User: A serine at the start of a helix marks this site on the anti-sigma factor antagonist from Peptoniphilaceae. How does my minibinder meet it?

Target: MFKANIEEKNDHLLVKLIGDLDVYSKEDFSKFCDESLKNTDTDFIIDLEKLDYIDSTGLGMFINIYKDQKEKDKSVKIINPKENIKKLFKITDISDLFEMEE

Starting binder: SDAERIAASDAVIDFAKKFKLDPAVYDAAQRYKNKDSLDNLYAVIDELIRVFAEQPESDVDYISGLRSVLKQLVDLLLN

Folding the sequences together gives this model.
């Protein structure tokens, strides 16, 4: 079951994603983004420690978050990706957009 | 653009033939080549992700080719 949690910090929003980010969770994540992320003026840190899977739909939603943040002159950083997700971001050559570590 | 879509689709088709991938990859790329839709683009990326997950440690030519075609497709999402 997919879940997204948010914690306000002094200089960023900490977003924790849990479960699978795919076509089945698209509407839930899209609604979360619209309600909690769209009208903000701060950097995001997205914690993927408990995210098990992402497909192209999920990848596209992350790209949209990046594009929206870039328009606001804000950043989005991904932390704690599991190895499969880290490899996916590397093979698609988008790791740098999300300040991901090697 | 139509040119970028066709070039990316053809690159995937060539990659799928060269490495004798599951026909589903070829079929998805052909659908995206024939019809410009976001759903068709996602379908190509998903098939490539699936075959990558099945053979994550392959030779340099395979990984280089996969990265090249995925980058072309993902660049279409970025633009």
């Amino acid at each position: 079951m997919f879940k997204a949690n948010i914690e306000e910090k002094n200089d960023h929003l900490l977003v924790k994603l849990i479960g699978d980010l795919d076509v089945y969770s698209k509407e839930d994540f899209s609604k979360f983004c619209d309600e909690s992320l769209k009208n903000t003026d701060t950097d995001f840190i997205i914690d993927l420690e408990k995210l098990d899977y992402i497909d192209s739909t999920g990848l596209g939603m992350f790209i949209n978050i990046y594009k929206d943040q870039k328009e606001k002159d804000k950043s989005v950083k991904i932390i704690n990706p599991k190895e499969n997700i880290k490899k996916l971001f590397k093979i698609t050559d988008i790791s740098d957009l999300f300040e991901m570590e090697e | 653009s139509d040119a970028e879509r066709i070039a990316a689709s053809d690159a995937v088709i060539d990659f799928a033939k060269k490495f004798k991938l599951d026909p589903a990859v070829y079929d998805a790329a052909q659908r995206y080549k024939n019809k410009d839709s976001l759903d068709n683009l996602y379908a190509v990326i998903d098939e490539l992700i699936r075959v990558f997950a099945e053979q994550p440690e392959s030779d340099v030519d395979y990984i280089s080719g996969l990265r090249s075609v995925l980058k072309q497709l993902v660049d279409l999402l970025l633009n």

Reply: All structures and binding effects here are computed, and none is measured. That serine, target S56, is surrounded by Y42, I45, D46 and I49 of binder helix 3, while binder F52 rests against target K87 and I91. Binder helix 4 covers target I63, I91, T92 and L97, and its K71 forms a salt bridge with target D93.

User: What does the binder mutation R67→Y do in the first round?

Reply: It is predicted to weaken binding. The arginine, on helix 4, lies against target I91 and hydrogen-bonds to the backbone of target K90. Tyrosine keeps the packing but bonds to target D93 instead, apparently a poor exchange. The start remains the working design.

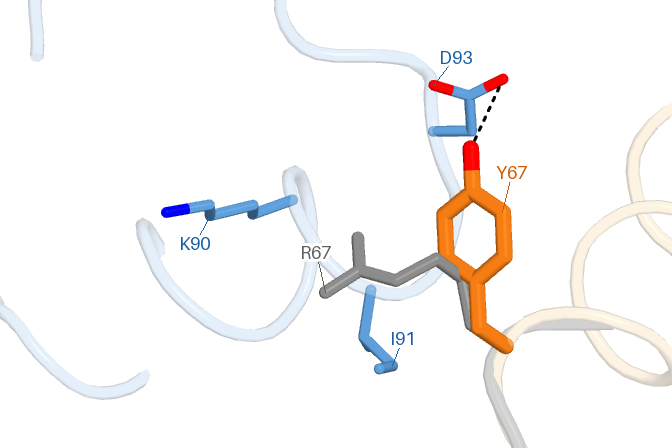
R67→Y beside target K90, I91 and D93, with the old side chain gray, the new one orange and target residues blue. Throughout, dashed lines are the polar contacts of just the one model drawn; the discussion ignores those that don't recur across predictions.

User: What about I49→K with L77→R?

Reply: The pair is predicted to be very damaging. The original side chains touch target S56, L88 and I63, but the variant cannot be placed reliably. Burying charges against a largely nonpolar surface is a plausible cost, though neither mutation is isolated.

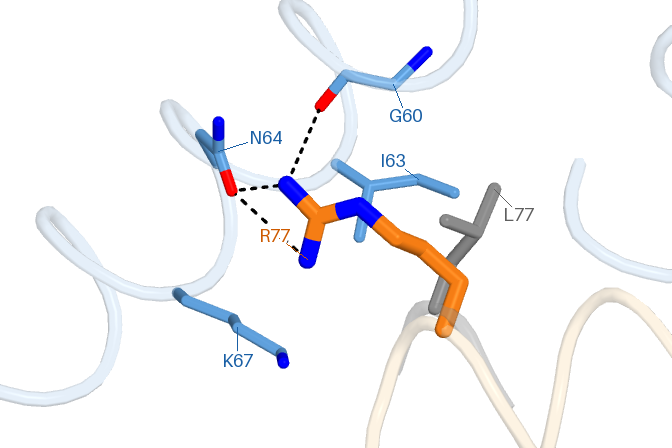
L77→R near target G60, I63, N64 and K67.

User: And Y42→H with I45→M, on helix 3?

Reply: Together they are predicted to strengthen binding, and both enter the working design. Histidine gives up tyrosine's contact with target G60 and adds a side-chain hydrogen bond to target S56, which methionine touches as isoleucine did. Binder L77 and L78 lose some contacts. The new bond or methionine's flexibility might help, but their effects cannot be separated.

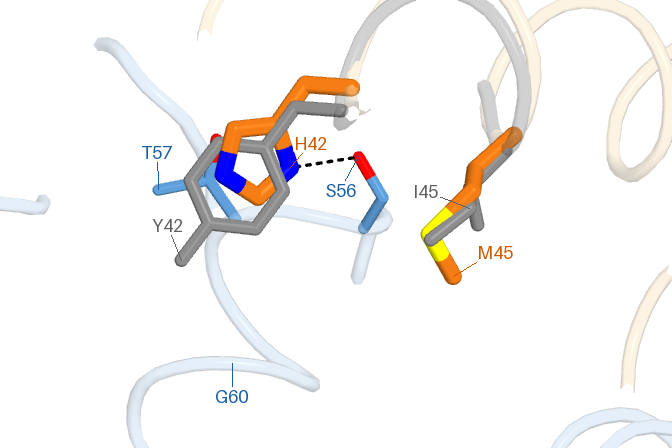
Y42→H and I45→M with target S56, T57 and G60.

User: How does V74→Y fare?

Reply: It is predicted to destabilize the complex, so valine stays. Valine sits against target T92, whereas tyrosine reaches target L59, I63 and I94. Meanwhile binder L70 leaves target T92, and binder L78 loses a backbone hydrogen bond to target K67. The large ring may push helix 4 out of position.

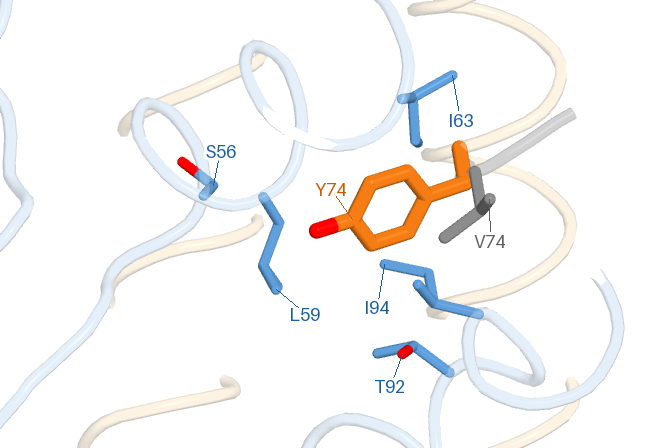
V74→Y among target L59, I63, T92 and I94.

User: What happens with I49→F?

Reply: This mutation is predicted to be advantageous and is carried forward. Phenylalanine keeps isoleucine's contacts with target S56 and L88 and extends to D55, L59 and T92. Its binder neighbours H42, D46 and F52 also gain contacts, suggesting that the ring fills spare room and helps seat helix 3.

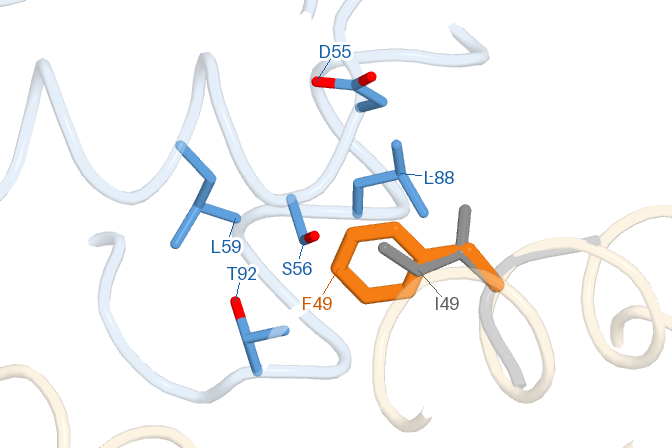
I49→F with target D55, S56, L59, L88 and T92.

User: Suppose the round combines F49→G and L66→F?

Reply: Binding is predicted to weaken sharply, and neither is kept. No dependable model of the complex emerges. Glycine removes the ring lying against target L59, L88 and T92 and tends to loosen helices, although the added bulk at binder position 66 could contribute too.

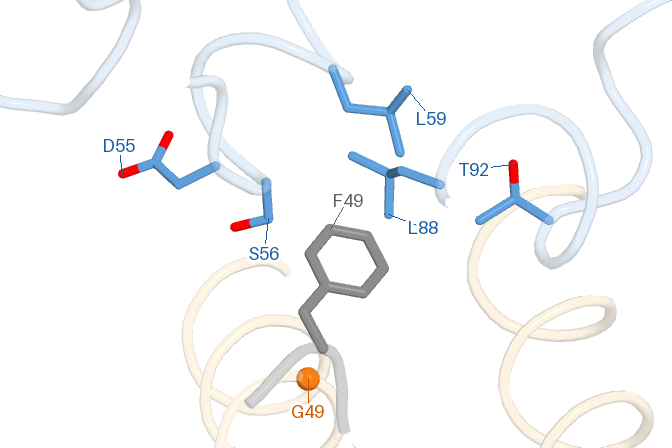
F49→G beside target S56, L59, L88 and T92.

User: What about D46→L with L78→A?

Reply: These are predicted to be very harmful and are dropped. Despite the nearby negative charge of target D55, binder D46 hydrogen-bonds to both the backbone and side chain of target S56. Binder L78 leans on target I63. The variant's placement is uncertain, but leucine cannot make those bonds and alanine offers little packing surface.

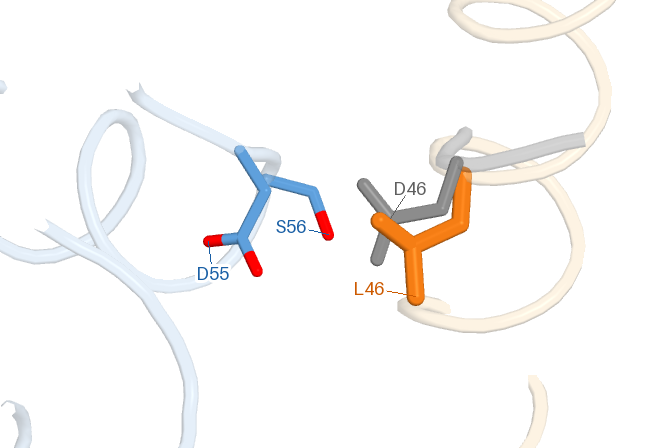
D46→L next to target D55 and S56.

User: And V74→N with L77→F?

Reply: They are predicted to destabilize the complex greatly, leaving the working design unchanged. Asparagine replaces valine's packing on target T92 with a hydrogen bond to its backbone. Phenylalanine loses leucine's contacts with target I63 and K67 and finds no lasting partner. A new salt bridge from binder R67 to target D93 apparently cannot offset the losses here and along helix 3.

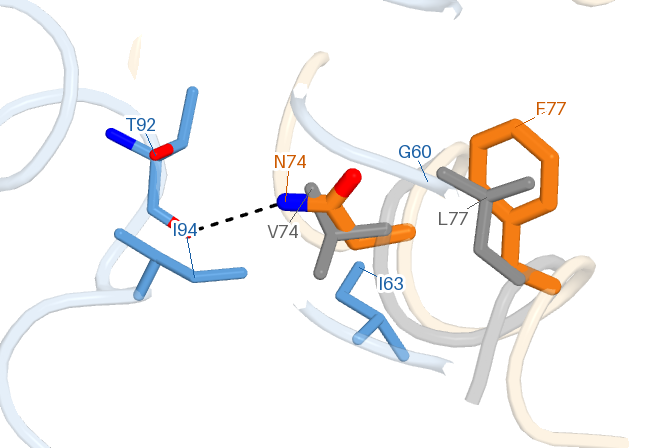
V74→N and L77→F with target G60, I63, T92 and I94.

User: How do D46→S and F52→A do?

Reply: This round is predicted to weaken binding severely and is set aside. Serine holds target S56 only through a backbone hydrogen bond, while alanine gives up the ring's contacts with target K87, L88 and I91. Either loss could outweigh the packing that binder L78 gains on target Y66 and L97.

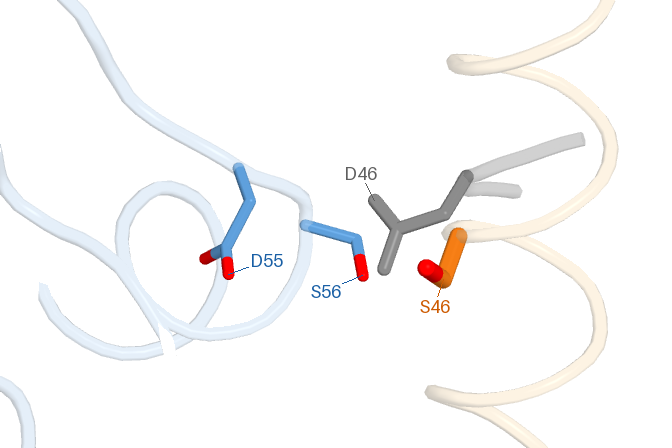
D46→S beside target D55 and S56.

User: What does R67→F do?

Reply: It is predicted to be harmful, so arginine stays. In the working design, arginine simply rests on target I91, and phenylalanine touches both that residue and target D93. Replacing a positive charge with a nonpolar ring beside an aspartate may be the cost.

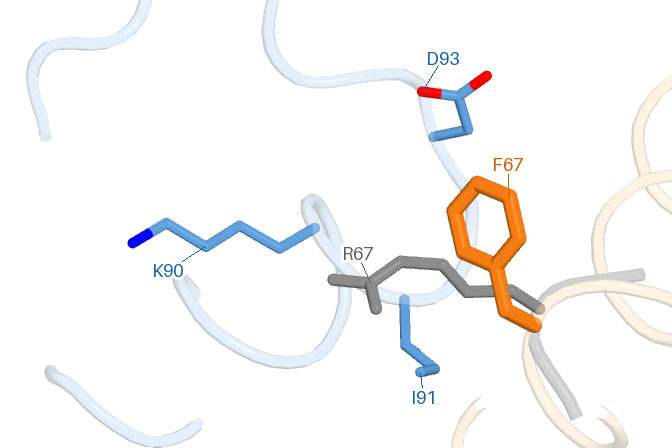
R67→F near target K90, I91 and D93.

User: And F52→Y?

Reply: Tyrosine is predicted to be tolerated, with binding essentially unchanged, and is not adopted. It retains phenylalanine's contact with target I91 but not those with K87 and L88. The contacts alone do not explain why this costs so little.

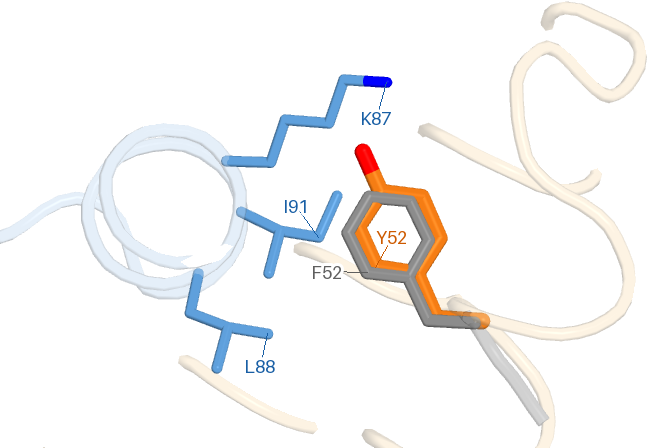
F52→Y with target K87, L88 and I91.

User: How about R67→W?

Reply: Tryptophan is predicted to be highly damaging and is discarded. It keeps arginine's contact with target I91 and adds D93, but binder H42 loses a hydrogen bond to target S56, and binder F49 and F52 part from target L59 and L88, respectively. Its bulk may shift the whole binder.

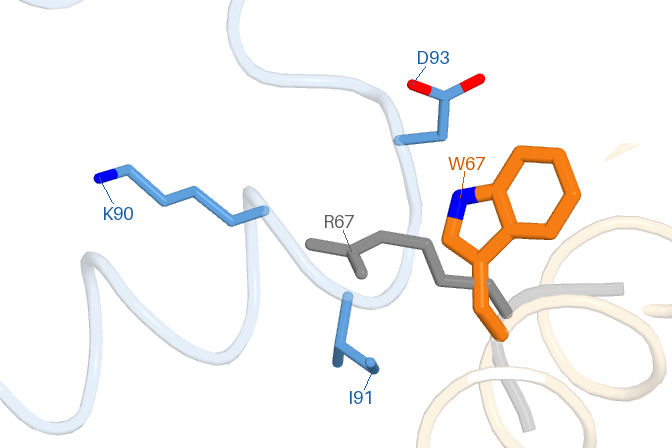
R67→W beside target K90, I91 and D93.

User: What follows from H42→Y with Y62→L?

Reply: The pair is predicted to stabilize the complex, and both join the working design. The restored tyrosine trades histidine's side-chain hydrogen bonds to target S56 for packing on T57 and G60. Binder L78 picks up target Y66 and L97 while losing its bond to target K67. Binder position 62, on helix 4, has no persistent target contact with either side chain, so any effect there is probably indirect. Neither mutation can take sole credit.

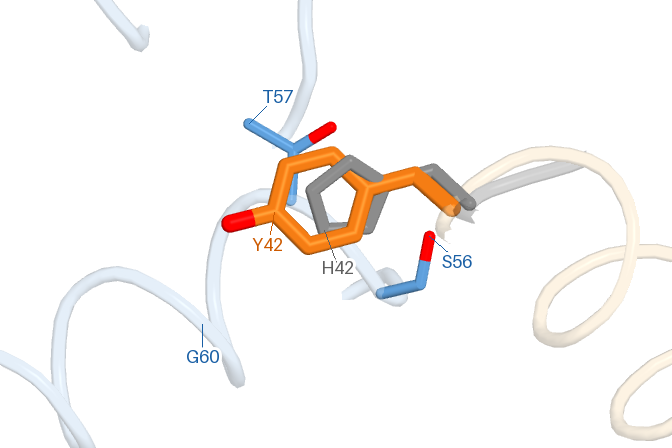
H42→Y with target S56, T57 and G60.

User: And R67→M with L70→I?

Reply: Binding is predicted to weaken, so neither is retained. Both positions keep their partners, target I91 for the first and target I91 and T92 for the second. However, binder F52 slips off target L88 and binder L78 off target Y66, hinting at an altered fit.

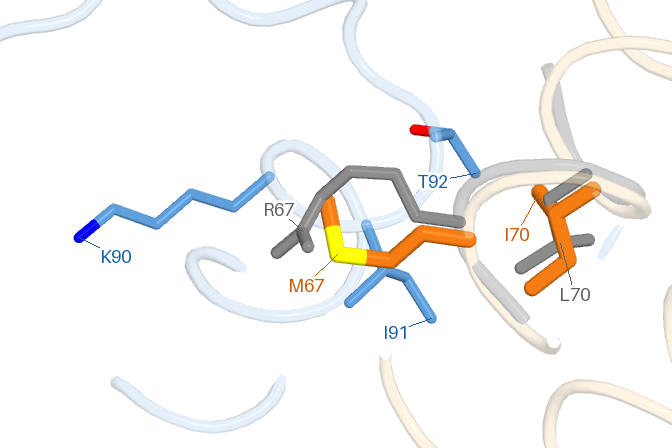
R67→M and L70→I near target K90, I91 and T92.

User: What about F49→Q with V74→S?

Reply: They are predicted to be strongly harmful and are left out. Glutamine hydrogen-bonds to target S56 and still touches L88, but loses the ring's packing on S56 and T92. Serine bonds to the backbone of target T92 where valine packed against that residue. Binder Y42, M45 and D46 also lose contacts with target S56. The new polar bonds probably repay too little of the lost nonpolar burial.

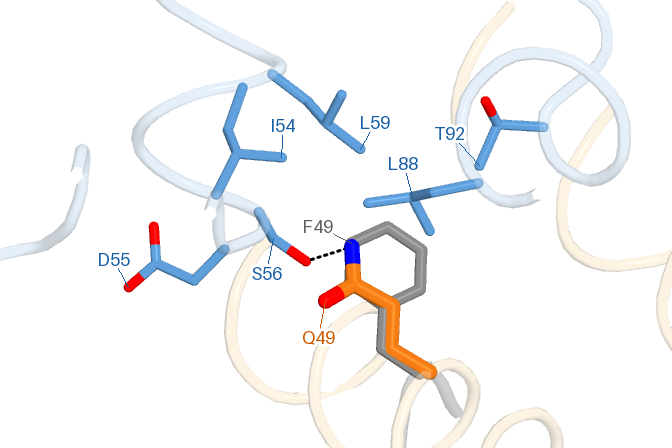
F49→Q among target S56, L59, L88 and T92.

User: How do F52→I and L78→V fare?

Reply: The complex is predicted to be greatly destabilized, and the working design stands. Isoleucine keeps the ring's partners, target K87, L88 and I91, and adds a backbone hydrogen bond to K87. Valine holds target I63 but falls short of Y66 and L97. That lost reach may matter, though a poorer fit at binder position 52 is also possible.

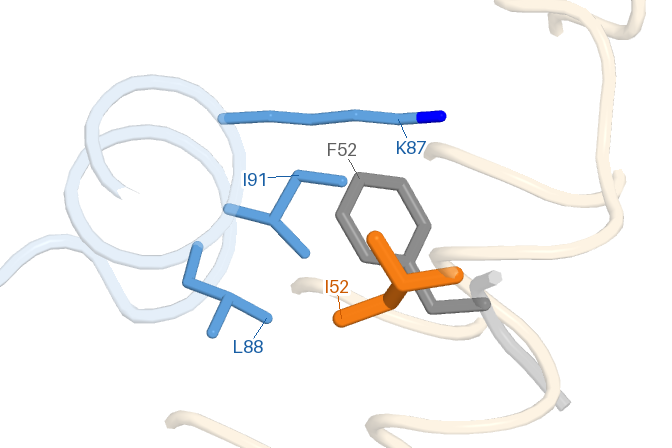
F52→I with target K87, L88 and I91.

User: Which design ranks highest, and what does this target want?

Reply: The best variant carries I45→M, I49→F and Y62→L, and is predicted to bind far more strongly than the start.

Final binder: SDAERIAASDAVIDFAKKFKLDPAVYDAAQRYKNKDSLDNLYAVMDELFRVFAEQPESDVDLISGLRSVLKQLVDLLLN

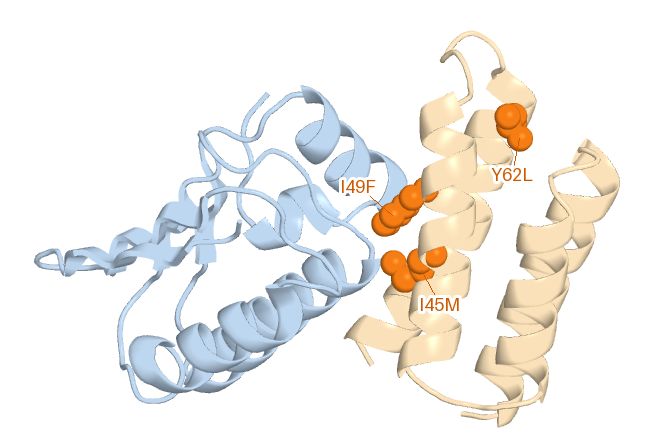
The final complex, with the target pale blue, the binder pale orange and side chains that differ from the start as orange spheres.

On binder helix 3, the predictions favor enclosing target S56 with a hydrogen-bonding D46 and packing from Y42 and M45, although those positions change only in pairs. They favor phenylalanine at 49, against target L88 and T92, and either phenylalanine or tyrosine at 52, over target I91.

On helix 4, they favor arginine at 67, leucine at 70, a compact valine at 74 against target T92, and leucines at 77 and 78 on the patch around target I63. Modelled salt bridges from binder E57 and K71 to target K87 and D93 flank this core, though no round tests them.

The predictions disfavor aromatic rings at binder position 67 and tyrosine at 74. With less certainty about individual mutations, they also argue against charged, polar or smaller replacements in the nonpolar core, even those that add a hydrogen bond.